# A nanobody against the helical face of a STAS domain

An arginine projects from a helix of the target, a STAS domain-containing protein, putting a positive charge beside a patch of valines and leucines. Serines and a threonine add small polar groups to the same, largely helical surface. The binder is a nanobody of 121 residues.

Target sequence: MSAQLLVIEVDRHDAGRAELRLTGDLDFDSSPELIDVVAALRRDGYQQFVIDLSGVGLCDSSGLSALVVAYRGGSAPLRLTGVNPTLRQLLDRTGLAELLKLPLAAGDDVQAAG

Starting binder: EVQLVESGGGLVQAGGSLRLSCAASGRTLSNYLVGWFRQAPGKERTFVARIFIDDGSTYYADSVKGRFTISRDNAKNTVYLQMNSLKPEDTAIYYCAALNLDYGDPSFDYWGQGTQVTVSS

Modelled complex:
Amino acid sequence: MSAQLLVIEVDRHDAGRAELRLTGDLDFDSSPELIDVVAALRRDGYQQFVIDLSGVGLCDSSGLSALVVAYRGGSAPLRLTGVNPTLRQLLDRTGLAELLKLPLAAGDDVQAAG
Amino acid sequence: EVQLVESGGGLVQAGGSLRLSCAASGRTLSNYLVGWFRQAPGKERTFVARIFIDDGSTYYADSVKGRFTISRDNAKNTVYLQMNSLKPEDTAIYYCAALNLDYGDPSFDYWGQGTQVTVSS
């Protein structure tokens, strides 16, 4: 079994910026860890977050909820990167891509002809 | 645990209005994200509008912005979609869905059965 325990790597930067790299599954069991890490970073004065999801395999409804909660829990922007096409399609269909201010995918850019 | 029932669909002429209701039972929606989605014949389900129940903040798809309004009545545990200036391209089955934002409990996506909206020319 390829158990996909969530590992969160934190990279702290100047100007109150932090990057979180998630590897594994973001689900009911692991979602509290993401929220706790973000909350701790906020208490330490970090306000701008980038969450790299390129290593995330499974993201269920609990994981989506955790991303929404993380987004709403601060006054500063939270951005997602490394969103694979399957996860991006799920976020687009549920309207969460606009809520979470994801950058437009190349194929979804309105600059495309027609 | 949470049951969602849509109502208010029907046949309406272009330019007309309808109000859809999404009534929830089982639990209050106080910590939920509720959205409206629609599915036209032969097409995939697409996002229409959403509301955070706790603070009432809203977001709309570009295709409906300015014509549709999502709102809530917490006393009735109900979310509404007021649809004005309806167009034939708004013809679809409309679904409401709820996402539990209490990540510490099991989160489930709940979907209603849908209500048909048909806009005639």

All structures and outcomes here are computed rather than measured, so they are plausible but untested predictions. Numbering runs sequentially along each chain and follows no antibody scheme.

At the start, binder Asp54 and Asp55 in CDR2 form salt bridges with that arginine, target Arg72, while binder Phe52 rests against it. CDR3 covers the surface around target Ser65, and the binder's framework residues Phe37 and Phe47 meet target Thr94 and Gly95. Each variant is made from the best design so far, the incumbent, and compared with it.

## CDR2 and the surface around target Arg72

In silico, R50L with L99R should sharply lower affinity for the target. In the incumbent, binder Arg50 only grazes target Leu99, while the binder's own Leu99, in CDR3, lies against target Ser61. The variant has no reliable placement on the target. A long, charged arginine may be hard to accommodate in that leucine's place, though the two substitutions are not separated.

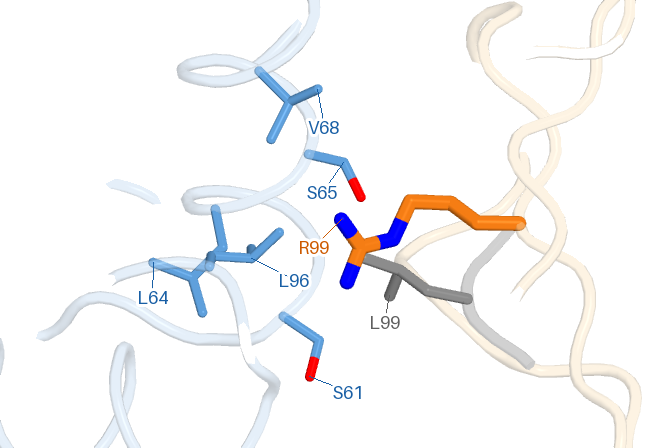
L99R near target Ser61, Leu64 and Ser65, with the old side chain gray, the new one orange and target residues blue. Dashes in these pictures mark polar contacts in a single prediction; only those that persist from model to model count as bonds in the text.

Where L29F, F52L and D54R are made, predicted affinity falls steeply. Binder Leu29 has no stable contact, but Phe52 covers target Val68, Arg72 and Leu99, and binder Asp54 pairs with that arginine. No dependable complex emerges. A likely contributor is D54R, which turns an attraction into a meeting of positive charges just as the neighbouring aromatic ring is removed.

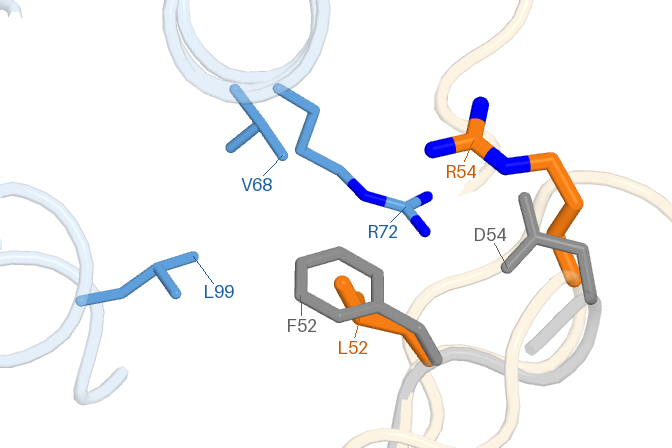
F52L and D54R laid onto the earlier pose, beside target Val68, Arg72 and Leu99.

The next variant combines R50T, F52Y and L101F, and the computed verdict is strongly destabilizing for binding. It shortens binder Arg50, adds a hydroxyl to Phe52 and enlarges Leu101, which sits against target Ser65 and Val68. Crowding around Val68 is plausible, but the new geometry is too uncertain to show it.

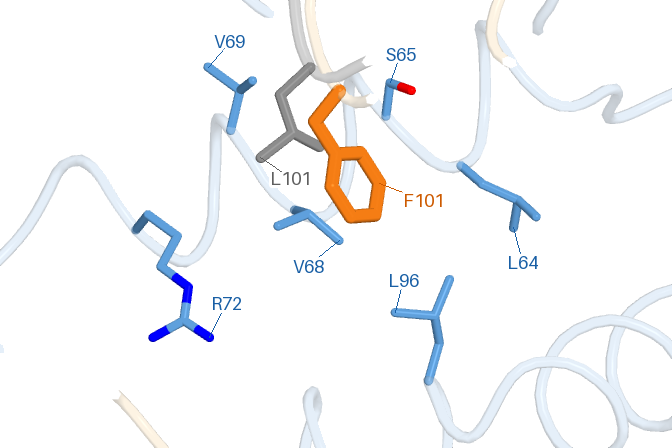
L101F among target Ser65, Val68, Val69 and Arg72.

Adding F52R and F108L is expected to make binding much weaker. Binder Phe108 only brushes target Ser61, so suspicion falls more on position 52, where a ring suited to target Val68 and Leu99 gives way to a positive charge near target Arg72. The model finds no convincing arrangement, and the starting design remains the incumbent.

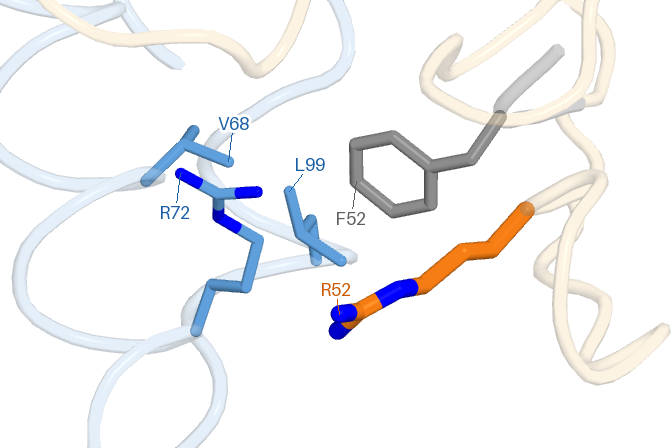
F52R with target Val68, Arg72 and Leu99.

## CDR3 and the helices at target Ile35 and Ser65

Together, L33T, L99G and Y103W greatly weaken predicted binding. Binder Leu33 and Leu99 originally touch target Leu96 and Ser61 respectively, and binder Tyr103 spreads over target Ser31, Pro32, Ile35 and Val69. The variant cannot be placed with confidence. Losing both leucines removes nonpolar surface, and glycine may loosen CDR3, so the effect of tryptophan itself is unknown.

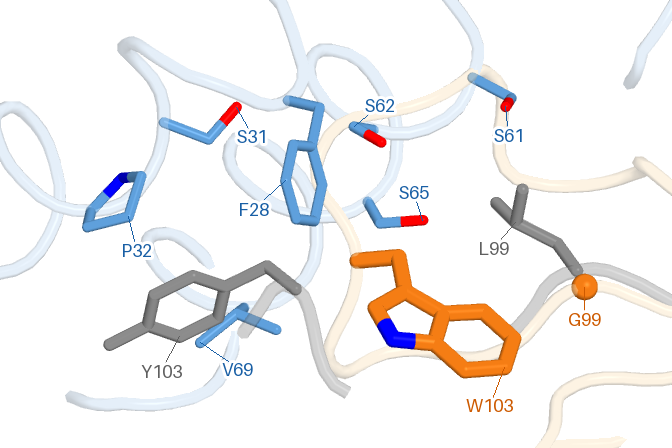
Y103W and L99G laid onto the earlier pose, near target Pro32, Ser61, Ser65 and Val69.

In silico, S57D with Y103L should raise affinity for the target. Binder position 57 makes no lasting contact in either form. Binder Leu103 keeps the tyrosine's contacts with target Ile35 and Val69 but exchanges Ser31 and Pro32 for Ser65 and Ala66. Elsewhere, binder Leu33 reaches target Val68, binder Arg50 settles against target Leu99, and binder Ser107 gains a hydrogen bond to target Ser65. The smaller side chain may let CDR3 sit closer to the helix. Both substitutions are carried forward.

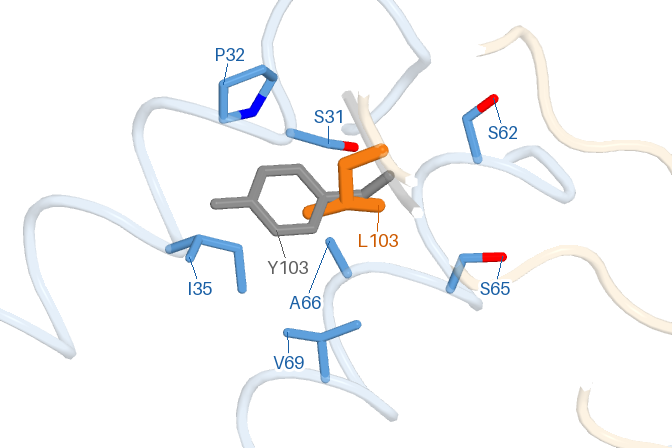
Y103L among target Pro32, Ile35, Ser65, Ala66 and Val69.

Where L103K and S107A are made, modelled affinity is roughly preserved. Binder Lys103 still touches target Ile35 and forms a salt bridge with Asp36, but gives up target Ser65, Ala66 and Val69. Binder Ala107 keeps the backbone hydrogen bond to target Ser62 and loses the serine's bond to target Ser65. A salt bridge from binder Asp109 to target Arg93 also disappears. Gains and losses appear to cancel, and the incumbent stays.

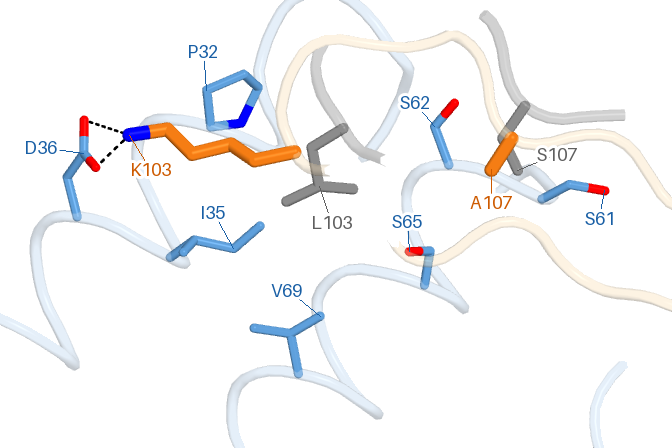
L103K and S107A with target Ile35, Asp36, Ser62 and Ser65.

For S30R with L103Y, the predicted verdict is destabilizing for binding. Binder position 30 has no steady partner before or after. The restored tyrosine touches target Pro32 and Ile35 and hydrogen-bonds to Asp36, but leaves the helix bearing Ser65, while binder Leu33 loses target Val68. This supports the inference that leucine at 103 accounts for the earlier gain.

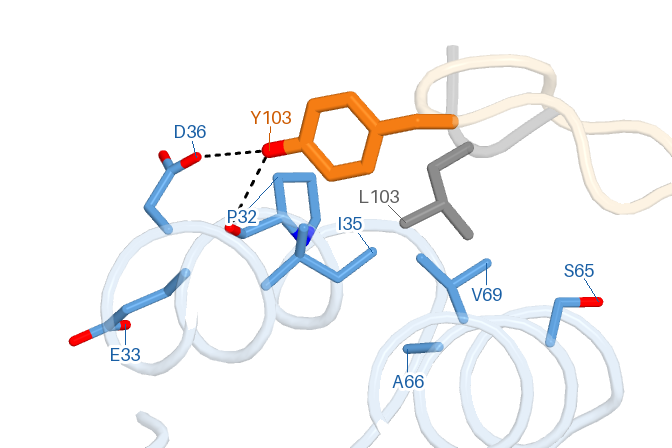
L103Y beside target Pro32, Ile35, Asp36 and Val69.

Adding N100D and L101F should make predicted binding far weaker. Binder Asn100 makes a backbone hydrogen bond to target Ser65, and binder Leu101 fits against target Ser65 and Val68. No trustworthy pose results. Aspartate could in principle keep a backbone bond, so its charge or the bulk of phenylalanine is the likelier cause.

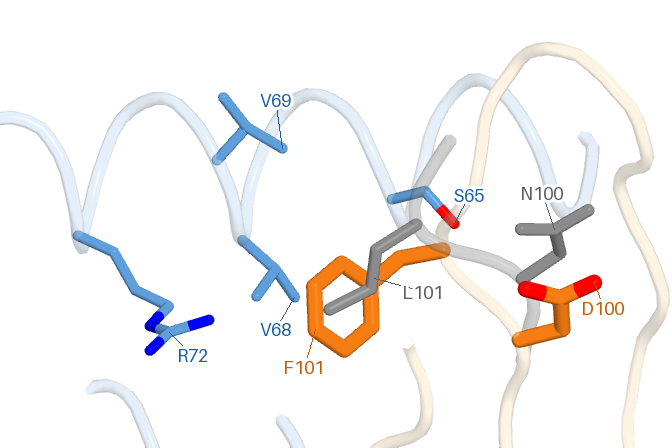
L101F and N100D near target Ser65, Val68, Val69 and Arg72.

## The target's leucine patch and neighbouring serines

L33S with F52L severely weakens computed binding. In the incumbent, binder Leu33 and Phe52 both lean on target Val68, with the ring also against target Arg72. Shrinking both probably strips nonpolar cover from the valine, although the variant yields no firm structure in which to check this.

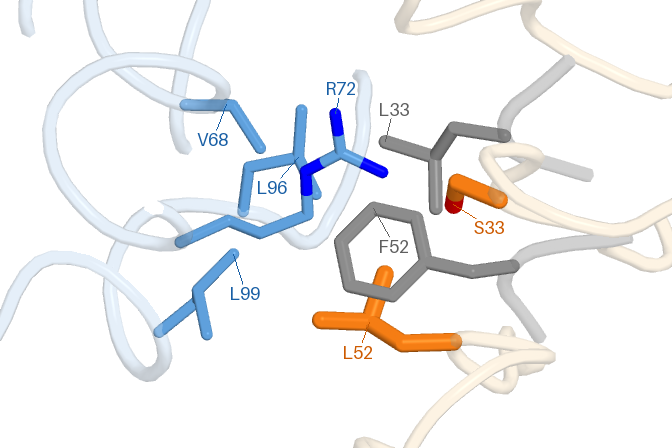
F52L and L33S with target Val68, Arg72, Leu96 and Leu99.

In silico, L33V with S107F should lower affinity drastically. Valine shortens the binder's reach toward target Val68. Binder Ser107 is tucked against target Ser61 and Ser62 and hydrogen-bonded to Ser65, a setting that probably has no room for a phenyl ring. The variant's position on the target is unresolved.

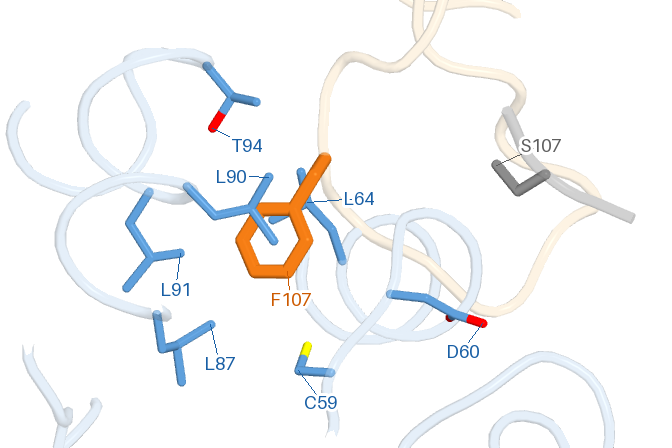
S107F laid onto the earlier pose, with target Cys59, Asp60, Leu64 and Leu90.

Where Y59L and P106H are made, predicted affinity drops. Binder Tyr59 lies on target Glu98 and Leu99, whereas leucine meets target Lys101. Binder His106 keeps the proline's contact with target Phe28. The whole binder shifts, bringing its Leu33, Phe37 and Phe47 onto target Leu99 while its Ser107 loses hold of target Ser61 and Ser62. The new packing apparently does not repay that loss.

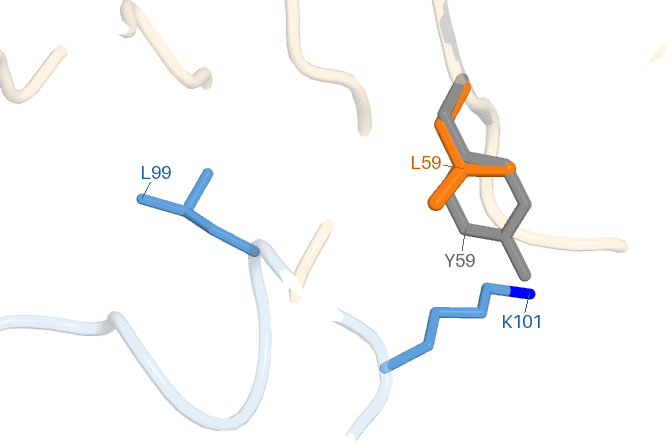
Y59L near target Leu99 and Lys101, with the old binder laid onto the new pose.

The change is now L99M, S107D and F108D, and the modelled verdict is destabilizing for binding. Binder Met99 keeps target Leu64 and trades Ser61 and Ser65 for Thr94 and Leu96. Both new aspartates merely skim target Ser61. The hydrogen bonds at binder position 107 vanish, as do the links from binder Asp109 to target Ser61 and Arg93. Three consecutive negative charges may unsettle this end of CDR3.

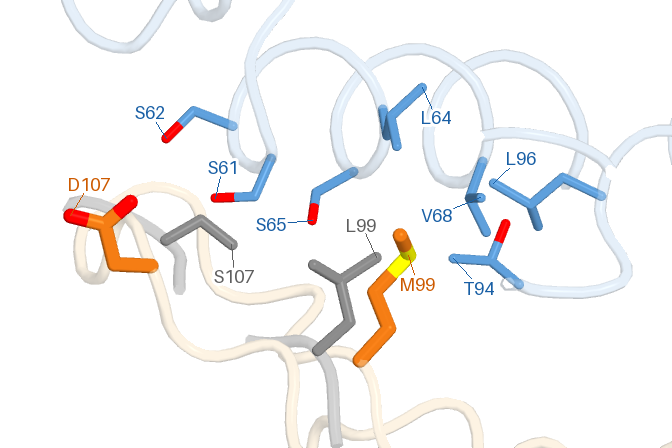
L99M and S107D among target Ser61, Ser62, Leu64, Thr94 and Leu96.

Adding L33M and D105N is expected to make binding weaker. Binder Met33 touches target Leu96 instead of Val68, and binder Asn105 loses the aspartate's faint contact with target Phe28. Binder Ser107 again comes away from target Ser61 and Ser62, which may be the real cost. The contacts do not reveal which substitution displaces it.

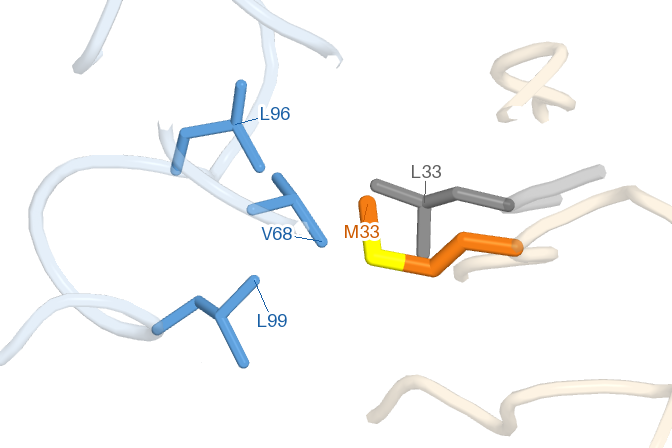
L33M with target Val68, Leu96 and Leu99.

L99P, L103R and D105N together greatly weaken predicted binding. They remove binder Leu99 from target Ser61, Leu64 and Ser65, and binder Leu103 from its seat by target Ile35 and Val69. No credible complex is found. Proline restricts the backbone and could reshape CDR3, but its share of the loss is not isolated.

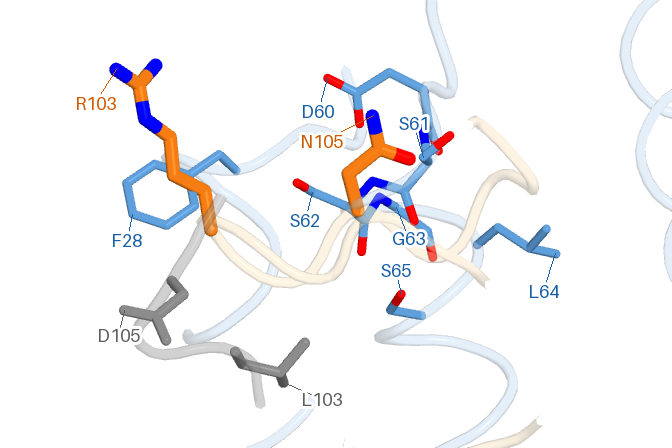
L103R and D105N laid onto the earlier pose, with target Phe28, Ser61, Ser62 and Ser65.

## From target Thr94 across to the CDR3 contacts

In silico, R50Y with D109W should raise affinity for the target. Binder Tyr50 keeps the arginine's contact with target Leu99, adds Leu96 and hydrogen-bonds to the backbone of target Thr94. Binder Trp109 gives up a salt bridge with target Arg93 and a backbone hydrogen bond to Ser61 to lie on target Thr94 and Leu96. Binder Leu33 moves from target Val68 to Leu99, where binder Phe52 joins it. Aromatic rings seem to suit this mostly nonpolar patch better than charges, though neither can be credited alone. Both enter the incumbent.

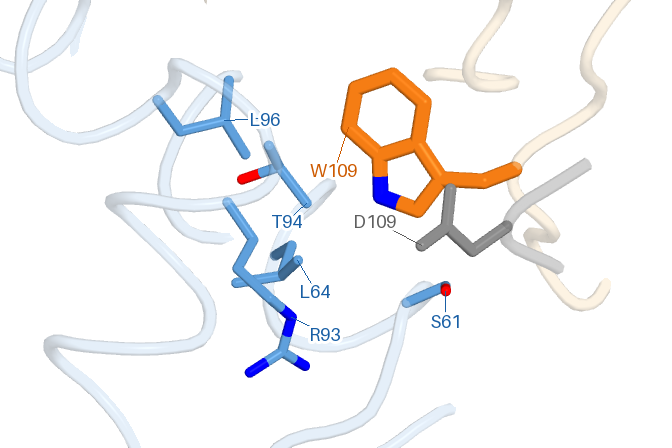
D109W among target Ser61, Arg93, Thr94 and Leu96.

Where Y32F, D105E and S107A are made, predicted affinity climbs. Binder position 32 still has no stable contact, and Glu105, like the aspartate, only grazes target Phe28 and Ser62. Binder Ala107 stays against target Ser61 and Ser62 with its backbone hydrogen bond intact, losing the bond to target Ser65. These contacts do not explain the gain, but suggest that the hydroxyl is dispensable. All three substitutions are kept.

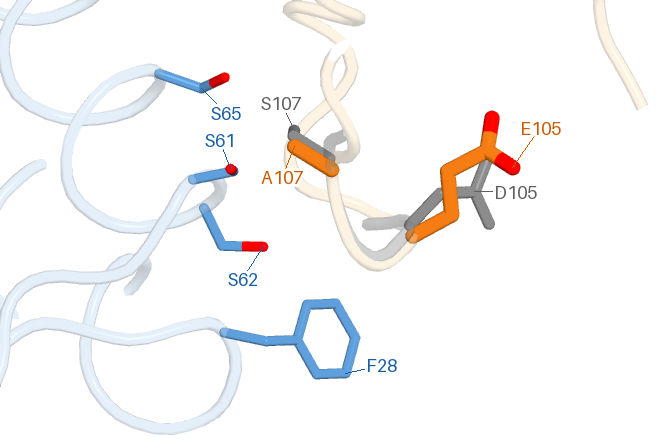
S107A and D105E with target Phe28, Ser61, Ser62 and Ser65.

For Y50S, L101F and L103Y, the computed verdict is strongly destabilizing for binding. Binder Ser50 retains none of the tyrosine's hold on target Thr94, Gly95, Leu96 and Leu99. Binder Phe101 meets target Val69 instead of Ser65 and Val68, and binder Tyr103 keeps only target Ile35. The serine is probably too short, and the rings too bulky to follow the helix as the leucines do.

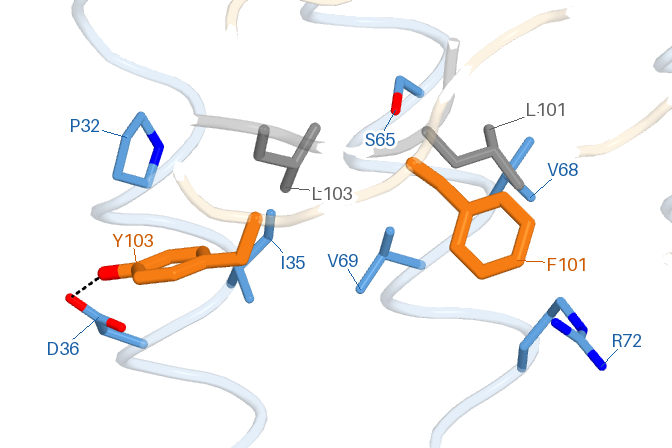
L103Y and L101F near target Ile35, Ser65, Val68 and Val69.

Adding L99I, L101I and E105F should make modelled binding weaker. Binder Leu99 and Leu101 both press on target Ser65, the latter also on Val68, whereas the isoleucines make only glancing contact. Binder Phe105 engages target Phe28 no better than glutamate does. Isoleucine matches leucine in size but branches nearer the backbone, so shape appears to matter here as well as hydrophobicity. The incumbent stands.

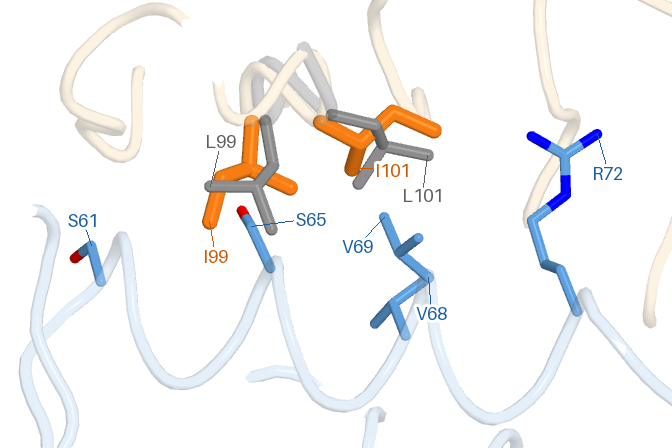
L101I and L99I with target Ser61, Ser65, Val68 and Val69.

## The interface as a whole

The best design carries Y32F, R50Y, S57D, Y103L, D105E, S107A and D109W. It is predicted to bind far better than the starting binder, and its interface is modelled with confidence.

Final binder: EVQLVESGGGLVQAGGSLRLSCAASGRTLSNFLVGWFRQAPGKERTFVAYIFIDDGDTYYADSVKGRFTISRDNAKNTVYLQMNSLKPEDTAIYYCAALNLDLGEPAFWYWGQGTQVTVSS

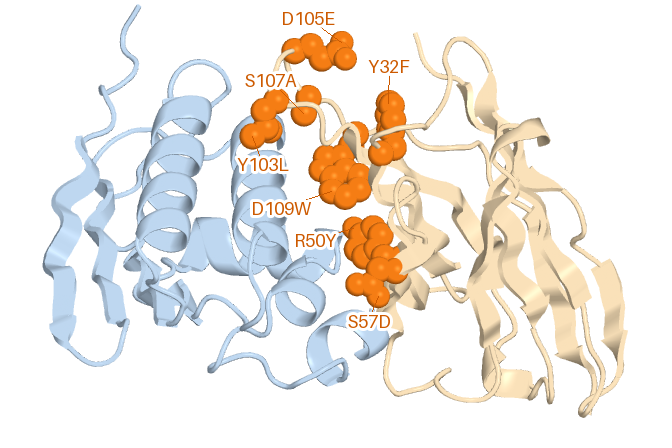
The final complex, with the target pale blue, the binder pale orange and side chains that differ from the start as orange spheres.

The predictions favor aromatic cover for the target surface from Thr94 to Leu99. Binder Tyr50 supplies both packing and a hydrogen bond to the target backbone, supported by binder Trp109, Phe37, Phe47, Tyr59 and the aliphatic Leu33. Around target Arg72, they favor keeping binder Phe52 for packing and Asp54 and Asp55 for salt bridges.

Along the helix bearing target Ser65, the preferred arrangement has leucines at binder positions 99, 101 and 103, with a backbone hydrogen bond from Asn100. Lysine at 103 appears tolerable, perhaps because it reaches target Asp36. Binder position 107 does best with a small residue, alanine or serine, that lets the backbone approach target Ser62.

Since every variant combines substitutions, the warnings are inferences. The predictions disfavor positive charge facing target Arg72, aromatic rings at binder positions 101 and 103, bulk or negative charge at 107, and replacement of binder Leu33, Phe52 or Leu99. Overall they favor nonpolar side chains shaped to fit this surface closely, even at the cost of a salt bridge or hydrogen bond.